The starting design is a 90-residue helical minibinder that rests its third and fourth helices against the strands and adjoining loops of its target, a DUF4258 domain-containing protein from Gammaproteobacteria. Every structure and outcome here comes from a model, so the effects are plausible predictions that no measurement has confirmed.

Target sequence: MHISKHAQVRMQQRAISTRTLNILNQYGRKVHDGHKGIIVFLDKKAKDRIRMDLPKQEYLKIERKLDVYCVESDGQIITVGHRYKPVHH

Starting design: SEIERLKAEGEVEYVAEIKKMGLSEDKLNLAISLLKNVMDNGLLHLIKEGYEELELNDKQSTIFHDAAGIVINVLIREAEIREEEAKAAQ

In silico complex, binder last:
Amino acid sequence: MHISKHAQVRMQQRAISTRTLNILNQYGRKVHDGHKGIIVFLDKKAKDRIRMDLPKQEYLKIERKLDVYCVESDGQIITVGHRYKPVHH
Amino acid sequence: SEIERLKAEGEVEYVAEIKKMGLSEDKLNLAISLLKNVMDNGLLHLIKEGYEELELNDKQSTIFHDAAGIVINVLIREAEIREEEAKAAQ
């Protein structure tokens, strides 16, 4: 997967690793913007799958780093960021 | 037209979500402006071409990218809400 220079700067600024991007690629849910952009993020089902697929010790290392997204276009990651937490009712 | 009506209905829901975030007036207005740009032109345009055309300094760039992040988060939240509503209708 190709990562744009813009996305690389955002990764450094926001402390988002290539390992986290690989997790997004493997487990992420895709939402199309109606144009050429795709938002990729980890929903509850994805997080549950990650928890079941990884050894417990590995999951505990990353569980607080799963609230992330990236934006892809034409097979390239063009930005990355952190998700805001859902509002609890 | 019907397409324009559907866009307006979606825009209202997204704007309502942005307003719940308790932003400063300047950041709120910017986020709404960027939301409209994304709906018209897409995220690629916003991130690559729209940013480059604005000639932003470091402070303005930080504000712009924070607002773009807000828009992306609202799009994610609305996708989750629409899925939950679809499941409830089954």

On the binder's third helix, Leu44 and Ile47 lie against the target's Ile78. On the fourth, Ile72, Leu75 and Ile76 cover a hydrophobic patch formed by the target's Ile39, Phe41 and Tyr69. The binder's Asn73 hydrogen-bonds to the target backbone at His82 and Tyr84, while its Glu80 and Glu83 form salt bridges with the target's Arg83 and Arg29, respectively. All substitutions are in the binder, and each trial is made on and compared with the current lead, initially this design.

What happens when p.Glu80Asp shortens an acid on the fourth helix?

Result: The substitution is predicted to be harmless, and the lead stays. Aspartate gives up packing on the target's Phe41 but keeps the salt bridge to Arg83 and adds one to Arg29. Either acid seems to fit between these arginines.

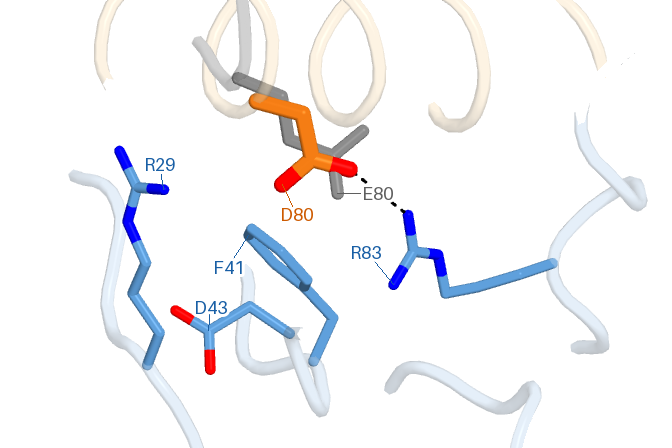
Close-up of p.Glu80Asp with the target's Arg29, Phe41 and Arg83; in the close-ups, old side chains are gray, new ones orange and target residues blue. Only one of the repeated predictions is pictured each time, with dashes for its possible hydrogen bonds; only those that persist from model to model count as bonds in the text.

How does p.Leu44Met/p.Ile76Asn fare, with changes on both the third and fourth helices?

Result: It scores far below the current lead and is dropped. The binder adopts a different pose, with Met44 against the target's Asp33 instead of Ser73 and Ile78. Where Ile76 touched the target's Ile39, Phe41, Tyr69 and Arg83, asparagine reaches only Phe41. A polar amide probably suits this greasy patch poorly, though methionine may share the blame.

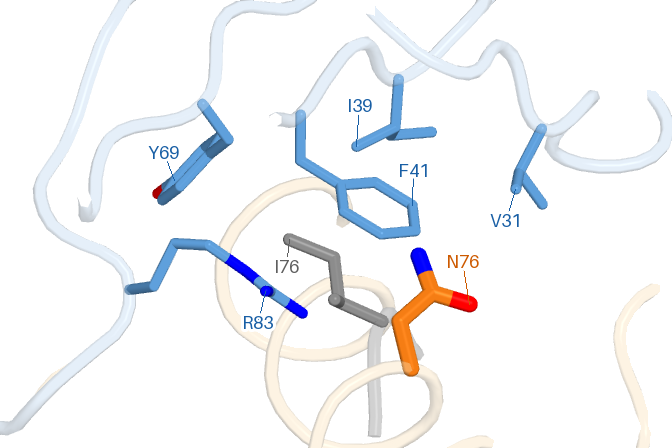
Close-up of p.Ile76Asn with the target's Ile39, Phe41, Tyr69 and Arg83.

What comes of p.Leu34Phe/p.Ala68Val, which enlarges side chains on the second and fourth helices?

Result: The modelled interface improves greatly, and this becomes the current lead. Direct contacts explain little: neither residue at position 34 holds on to the target, and Val68 only grazes its Tyr69 and Thr79. Nearby, however, the binder's Leu44 takes over from Leu43 the backbone hydrogen bond to the target's Asp33, and Leu43 moves onto His35. Leu44 now also nestles against the target's Gly37, Ile38, Ile39 and Val71. Altered packing within the binder may have reseated this segment, but neither substitution can be credited alone.

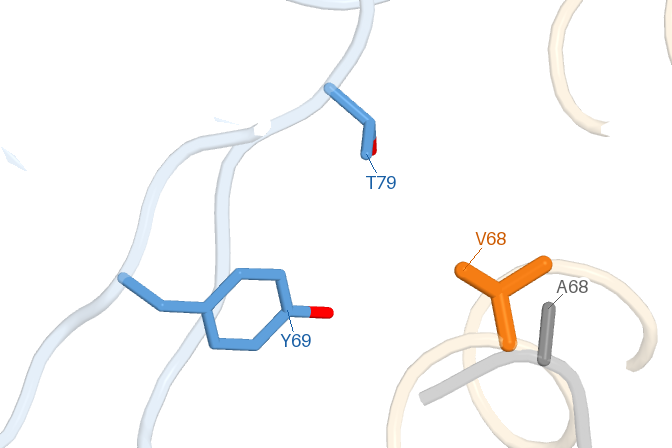
Close-up of p.Ala68Val with the target's Tyr69 and Thr79.

What does p.Leu44Trp/p.Glu83Gln do, adding bulk to the third helix and removing a charge from the fourth?

Result: By the model, this variant is far less likely to bind, and it is discarded. Trp44 leaves the leucine's niche for the target's Ser73 and Ile78, and the bond to Asp33 reverts to the binder's Leu43. Gln83 replaces the salt bridge to the target's Arg29 with a hydrogen bond. Tryptophan may be too large for the niche, although the paired change leaves that uncertain.

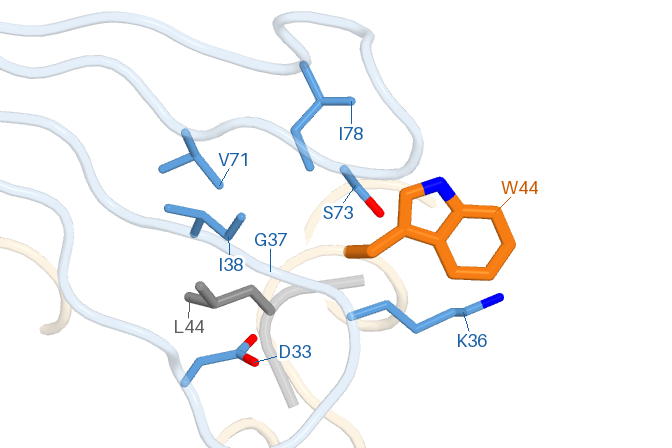
Close-up of p.Leu44Trp with the target's Asp33, Val71, Ser73 and Ile78.

What follows from p.Asn73Gln/p.Leu75Thr, both on the fourth helix?

Result: It scores level with the current lead, which is retained. Gln73 still lies against the target's Tyr84 and hydrogen-bonds to Arg83, which asparagine had packed against. Thr75 touches the target's Ile39 as leucine did, perhaps because its methyl group supplies enough nonpolar surface.

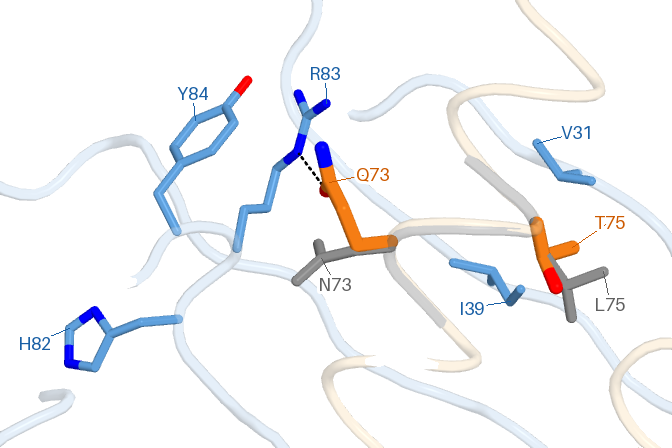
Close-up of p.Asn73Gln/p.Leu75Thr with the target's Ile39, Arg83 and Tyr84.

How does the model treat p.Gly42Ala/p.Glu83Lys, a loop change paired with a charge reversal on the fourth helix?

Result: The variant underperforms badly in silico and is set aside. The model cannot place it reliably, so its contacts are unknown. Previously, Gly42 skimmed the target's Asp33 and His35, and Glu83 paired with Arg29. Repulsion between lysine and that arginine is a reasonable suspect, but alanine is not tested separately.

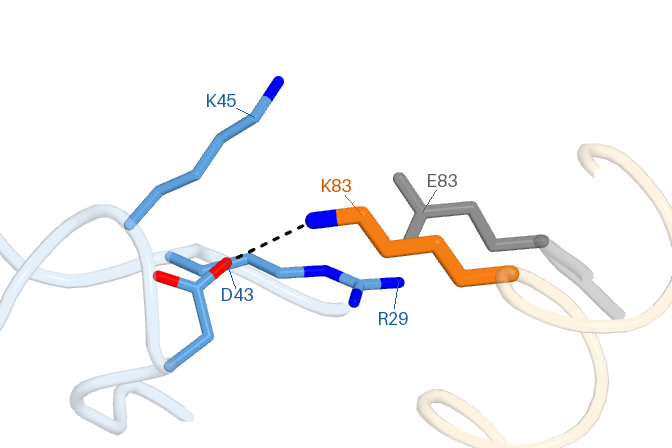
Close-up of p.Glu83Lys with the target's Arg29, Asp43 and Lys45.

What is the effect of p.Gly10Ala, on the first helix?

Result: The prediction hardly moves, and the lead is unchanged. Neither residue makes lasting contact with the target. Alanine generally favors helices more than glycine does, but no benefit shows here.

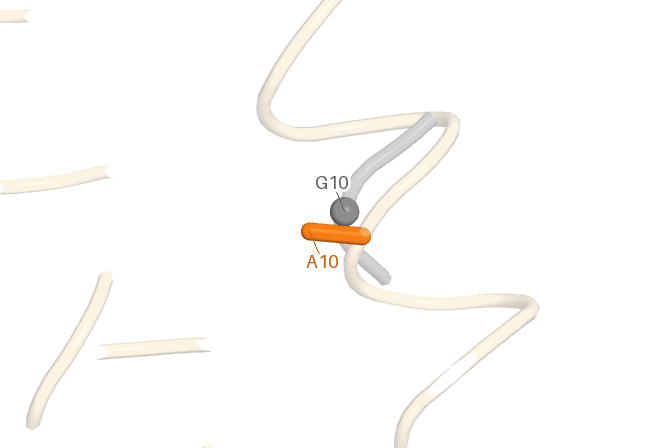
Close-up of p.Gly10Ala, with no target residue near enough to draw.

Where does p.Leu44Phe/p.Lys87Glu land, with an aromatic ring on the third helix and a reversed charge late in the fourth?

Result: The pair is predicted to be neutral and is not adopted. Phe44 keeps the leucine's packing partners and its backbone bond to the target's Asp33, so the niche appears to accept a ring smaller than tryptophan's. Glu87 turns a like-charge encounter with the target's Lys45 into a salt bridge, without a net gain for the variant.

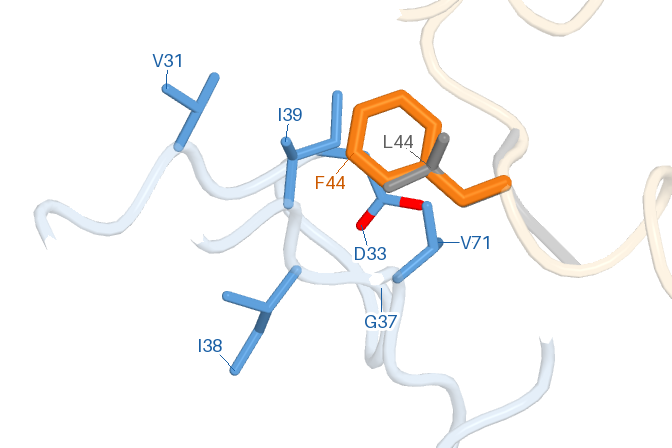
Close-up of p.Leu44Phe with the target's Asp33, Gly37, Ile38, Ile39 and Val71.

What about p.Phe34Met/p.His45Lys, on the second and third helices?

Result: The modelled interface deteriorates, so Phe34 and His45 stay. Histidine only brushed the target's Ser73, and neither new residue has a stable target contact. Yet the bond to the target's Asp33 slips back from Leu44 to Leu43, as in the starting design. This fits an indirect role for Phe34 in positioning that segment, without proving it.

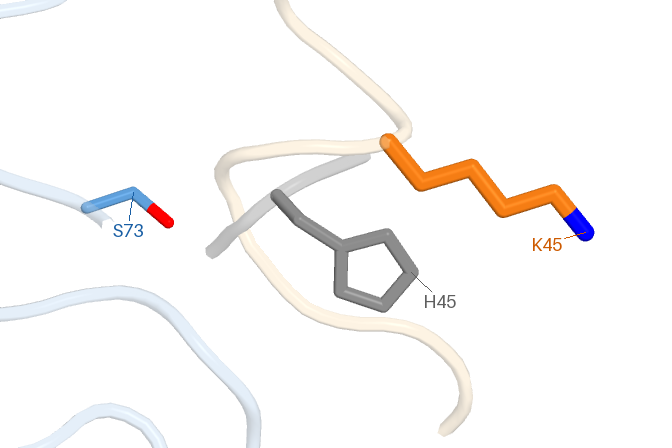
Close-up of p.His45Lys with the target's Ser73.

What happens when p.Gly69Phe adds a ring to the fourth helix?

Result: The substitution is predicted to be very harmful and is rejected. Glycine lay just within reach of the target's Tyr69, whereas phenylalanine leans on Tyr84. Meanwhile, the binder's Leu44 loses the target's Ile38 and Val71, and Leu43 again bonds to Asp33. The helix probably needs to approach too closely here to accommodate a ring.

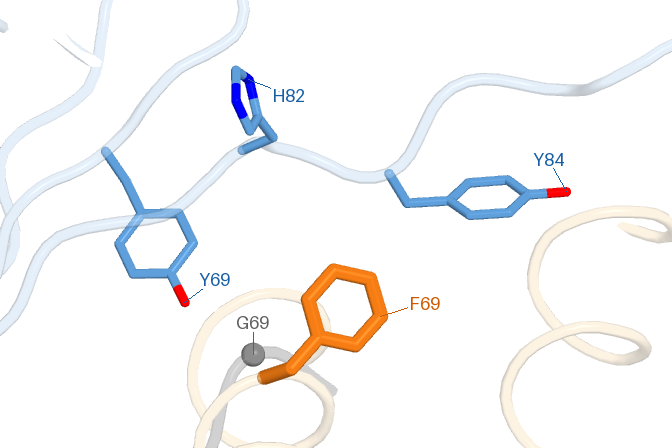
Close-up of p.Gly69Phe with the target's Tyr69, His82 and Tyr84.

How does p.Ser61Thr perform, early in the fourth helix?

Result: It scores about the same as the current lead, which stands. Serine grazed the target's Arg10, and threonine grazes His6 as well. The binder's Thr62 loses its hydrogen bond to Arg10 with no evident net cost.

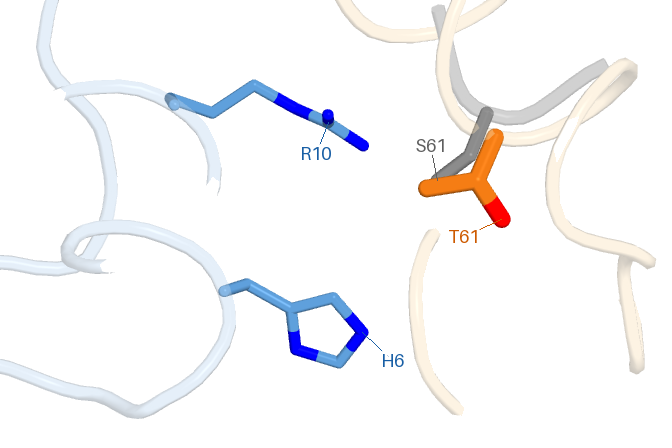
Close-up of p.Ser61Thr with the target's His6 and Arg10.

What does p.Glu80Gln do by exchanging a fourth-helix acid for its amide?

Result: In silico it performs on a par with the lead, and Glu80 remains. The salt bridge to the target's Arg83 gives way to faint contact with Phe41 and Arg83. That bridge therefore appears dispensable.

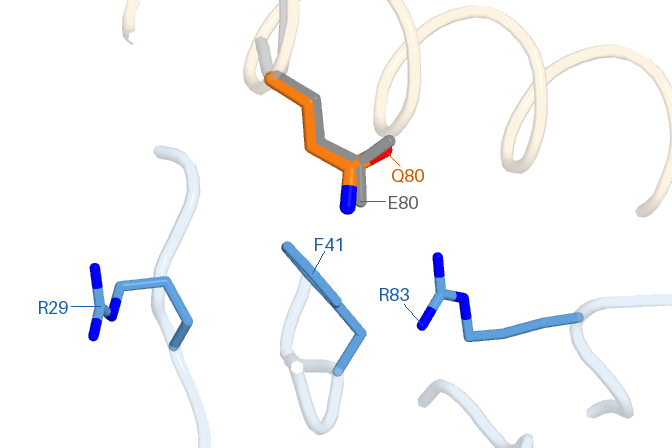
Close-up of p.Glu80Gln with the target's Arg29, Phe41 and Arg83.

What follows when p.His65Gly removes a side chain from the fourth helix?

Result: The substitution is predicted to be helpful and is carried into the current lead. Histidine packed against the target's Arg10 and hydrogen-bonded to Thr79 and the backbone of Val80, while glycine scarcely reaches Arg10. In exchange, the binder's Asp66 gains a salt bridge to Arg10, and Thr62 now bonds to that arginine through its backbone. Removing the ring plausibly makes room for a better arrangement around the arginine.

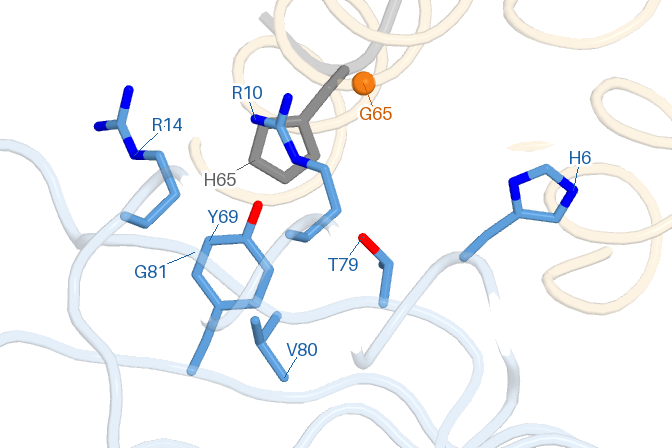
Close-up of p.His65Gly with the target's Arg10, Thr79 and Val80.

How does p.Gly42Asp/p.Tyr51Phe fare, altering the loop and the third helix that follows it?

Result: The model finds it about as likely to bind as the lead, which is kept. Asp42 rests against the target's Asp33 despite their like charges, where glycine made only glancing contact. Phe51 packs on the target's His6 as tyrosine did, suggesting that the hydroxyl contributes little.

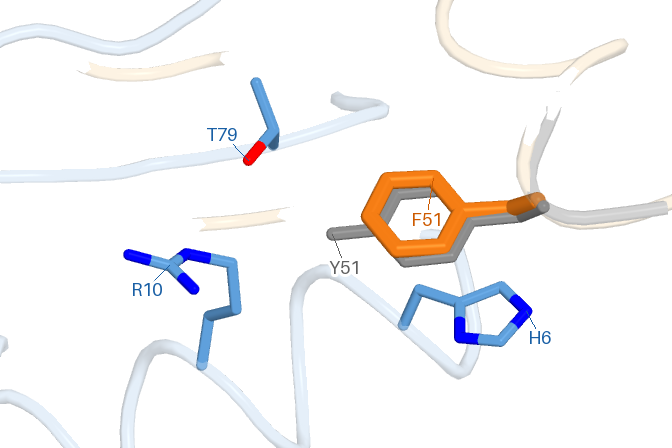
Close-up of p.Tyr51Phe with the target's His6, Arg10 and Thr79.

What is the effect of p.Glu83Val, a nonpolar replacement on the fourth helix?

Result: It is predicted to be harmless but is not taken forward. Valine loses the salt bridge to the target's Arg29 and only skims that residue. Since the acid seems optional, the earlier decline with p.Leu44Trp/p.Glu83Gln more likely came from tryptophan. The glycine position's tolerance of aspartate likewise points toward lysine in p.Gly42Ala/p.Glu83Lys, though the lead has since changed.

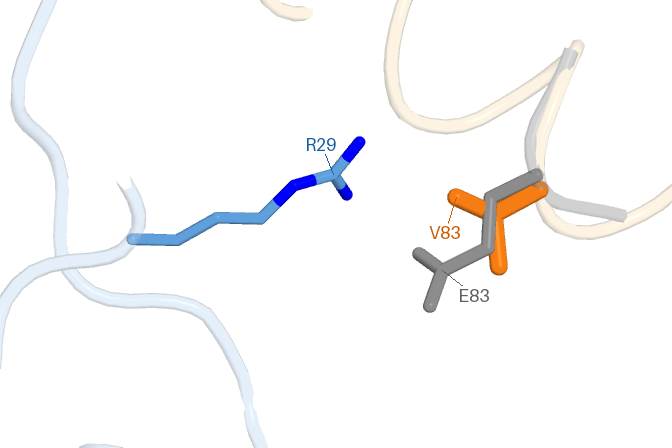
Close-up of p.Glu83Val with the target's Arg29.

Where does p.Ile47Leu/p.Glu80Arg land, swapping isomers on the third helix and reversing a charge on the fourth?

Result: It scores below the current lead and is dropped. Leu47 preserves the packing on the target's Ile78. Arg80 reaches the target's Phe41 but brings positive charge close to Arg83, and the binder's Ala79 loses its backbone bond to the target's Arg29. With aspartate and glutamine both tolerated here, repulsion is the likelier cause, although leucine may contribute.

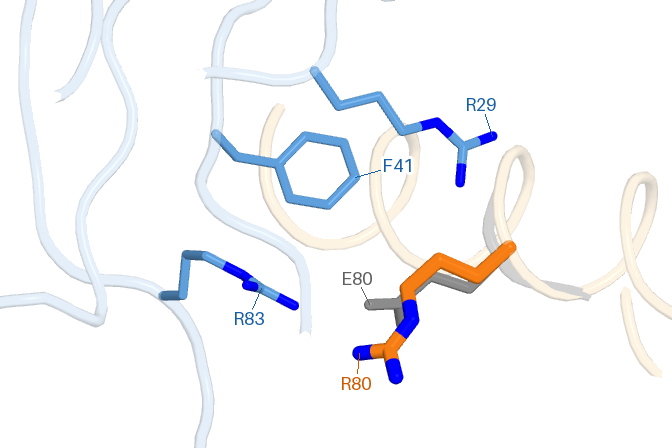
Close-up of p.Glu80Arg with the target's Arg29, Phe41 and Arg83.

What comes of p.Gly42Tyr/p.Lys48Ala, enlarging a loop residue and trimming one on the third helix?

Result: The modelled interface neither improves nor deteriorates appreciably, and the lead holds. Tyr42 settles against the target's Asp33, so this loop position evidently has room. Ala48 loses lysine's hydrogen bond to the target's Gln76 but still touches Ile78, which may be sufficient.

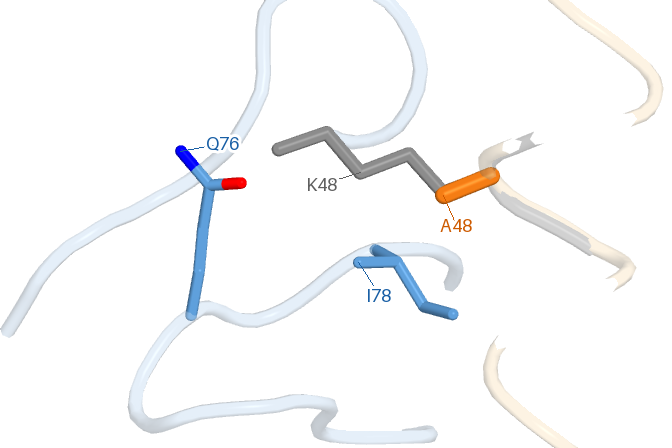
Close-up of p.Lys48Ala with the target's Gln76 and Ile78.

What happens when p.Asp66Tyr replaces a fourth-helix acid with an aromatic residue?

Result: It underperforms the lead by a wide margin in silico and is discarded. The salt bridge to the target's Arg10 disappears, and tyrosine lies against Lys85 and Pro86 instead. The binder shifts, losing Thr62's backbone bond to Arg10 and Ile47's packing on the target's Ile78. Lost charge, added bulk or both could be responsible.

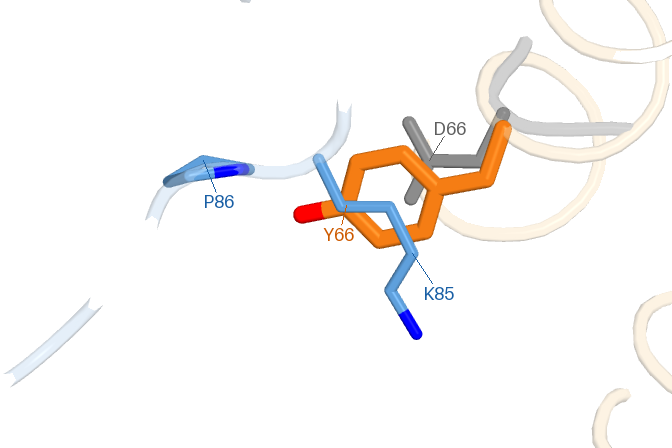
Close-up of p.Asp66Tyr with the target's Lys85 and Pro86, the earlier binder superimposed on this variant's pose.

How does p.Tyr51Ile perform, exchanging a ring for a branched side chain on the third helix?

Result: It scores alongside the current lead and does not replace it. Isoleucine still packs on the target's His6. The binder's Ser61 gains a hydrogen bond to that histidine, while Thr62 loses its backbone bond to Arg10. Nonpolar contact seems enough at position 51, with or without a ring.

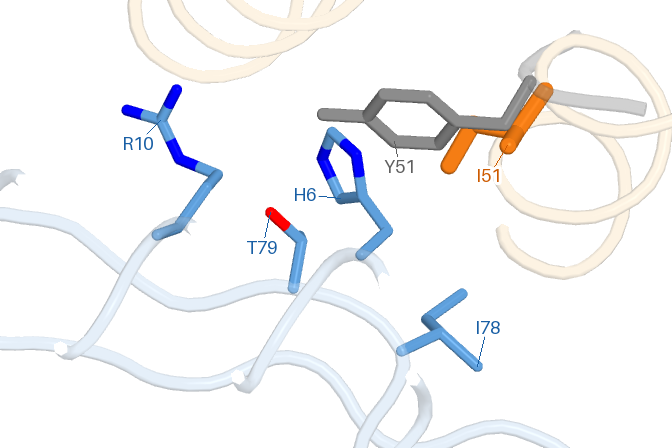
Close-up of p.Tyr51Ile with the target's His6, Arg10, Ile78 and Thr79.

The best design overall carries p.Leu34Phe/p.His65Gly/p.Ala68Val. It scores far above the starting design, and the model is confident in its interface.

Final design: SEIERLKAEGEVEYVAEIKKMGLSEDKLNLAISFLKNVMDNGLLHLIKEGYEELELNDKQSTIFGDAVGIVINVLIREAEIREEEAKAAQ

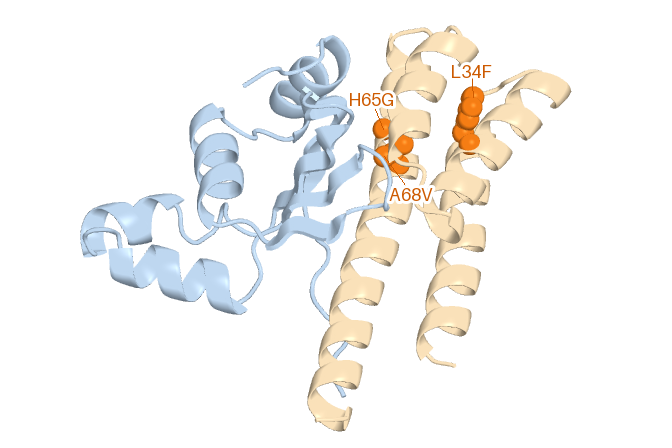
The whole final complex, with the target in pale blue, the binder in pale orange and the side chains that differ from the start as orange spheres.

The predictions favor a binder that covers the target's hydrophobic strands closely. Leucine or phenylalanine at binder position 44 fills the niche beside the target's Ile39 and Val71, with its backbone bonded to Asp33. Phe34 and Val68, introduced together, accompany that arrangement. The binder's Ile72 and Ile76 cover the target's Ile39 and Tyr69, while Ile47 covers Ile78, although none of these isoleucines is tested alone. An amide suits binder position 73, beside the target's Arg83 and Tyr84.

Around the target's Arg10, the model prefers glycine at binder position 65 and aspartate at 66, and it favors keeping Gly69 nearby. Binder positions 42, 48, 51, 61 and 75 allow some variety, and 80 and 83 accept acidic or uncharged residues. The predictions argue most directly against large rings at 66 and 69. On the weaker evidence of paired substitutions, they also disfavor tryptophan at 44, asparagine at 76, and positive charge at 80 or 83, facing the target's arginines.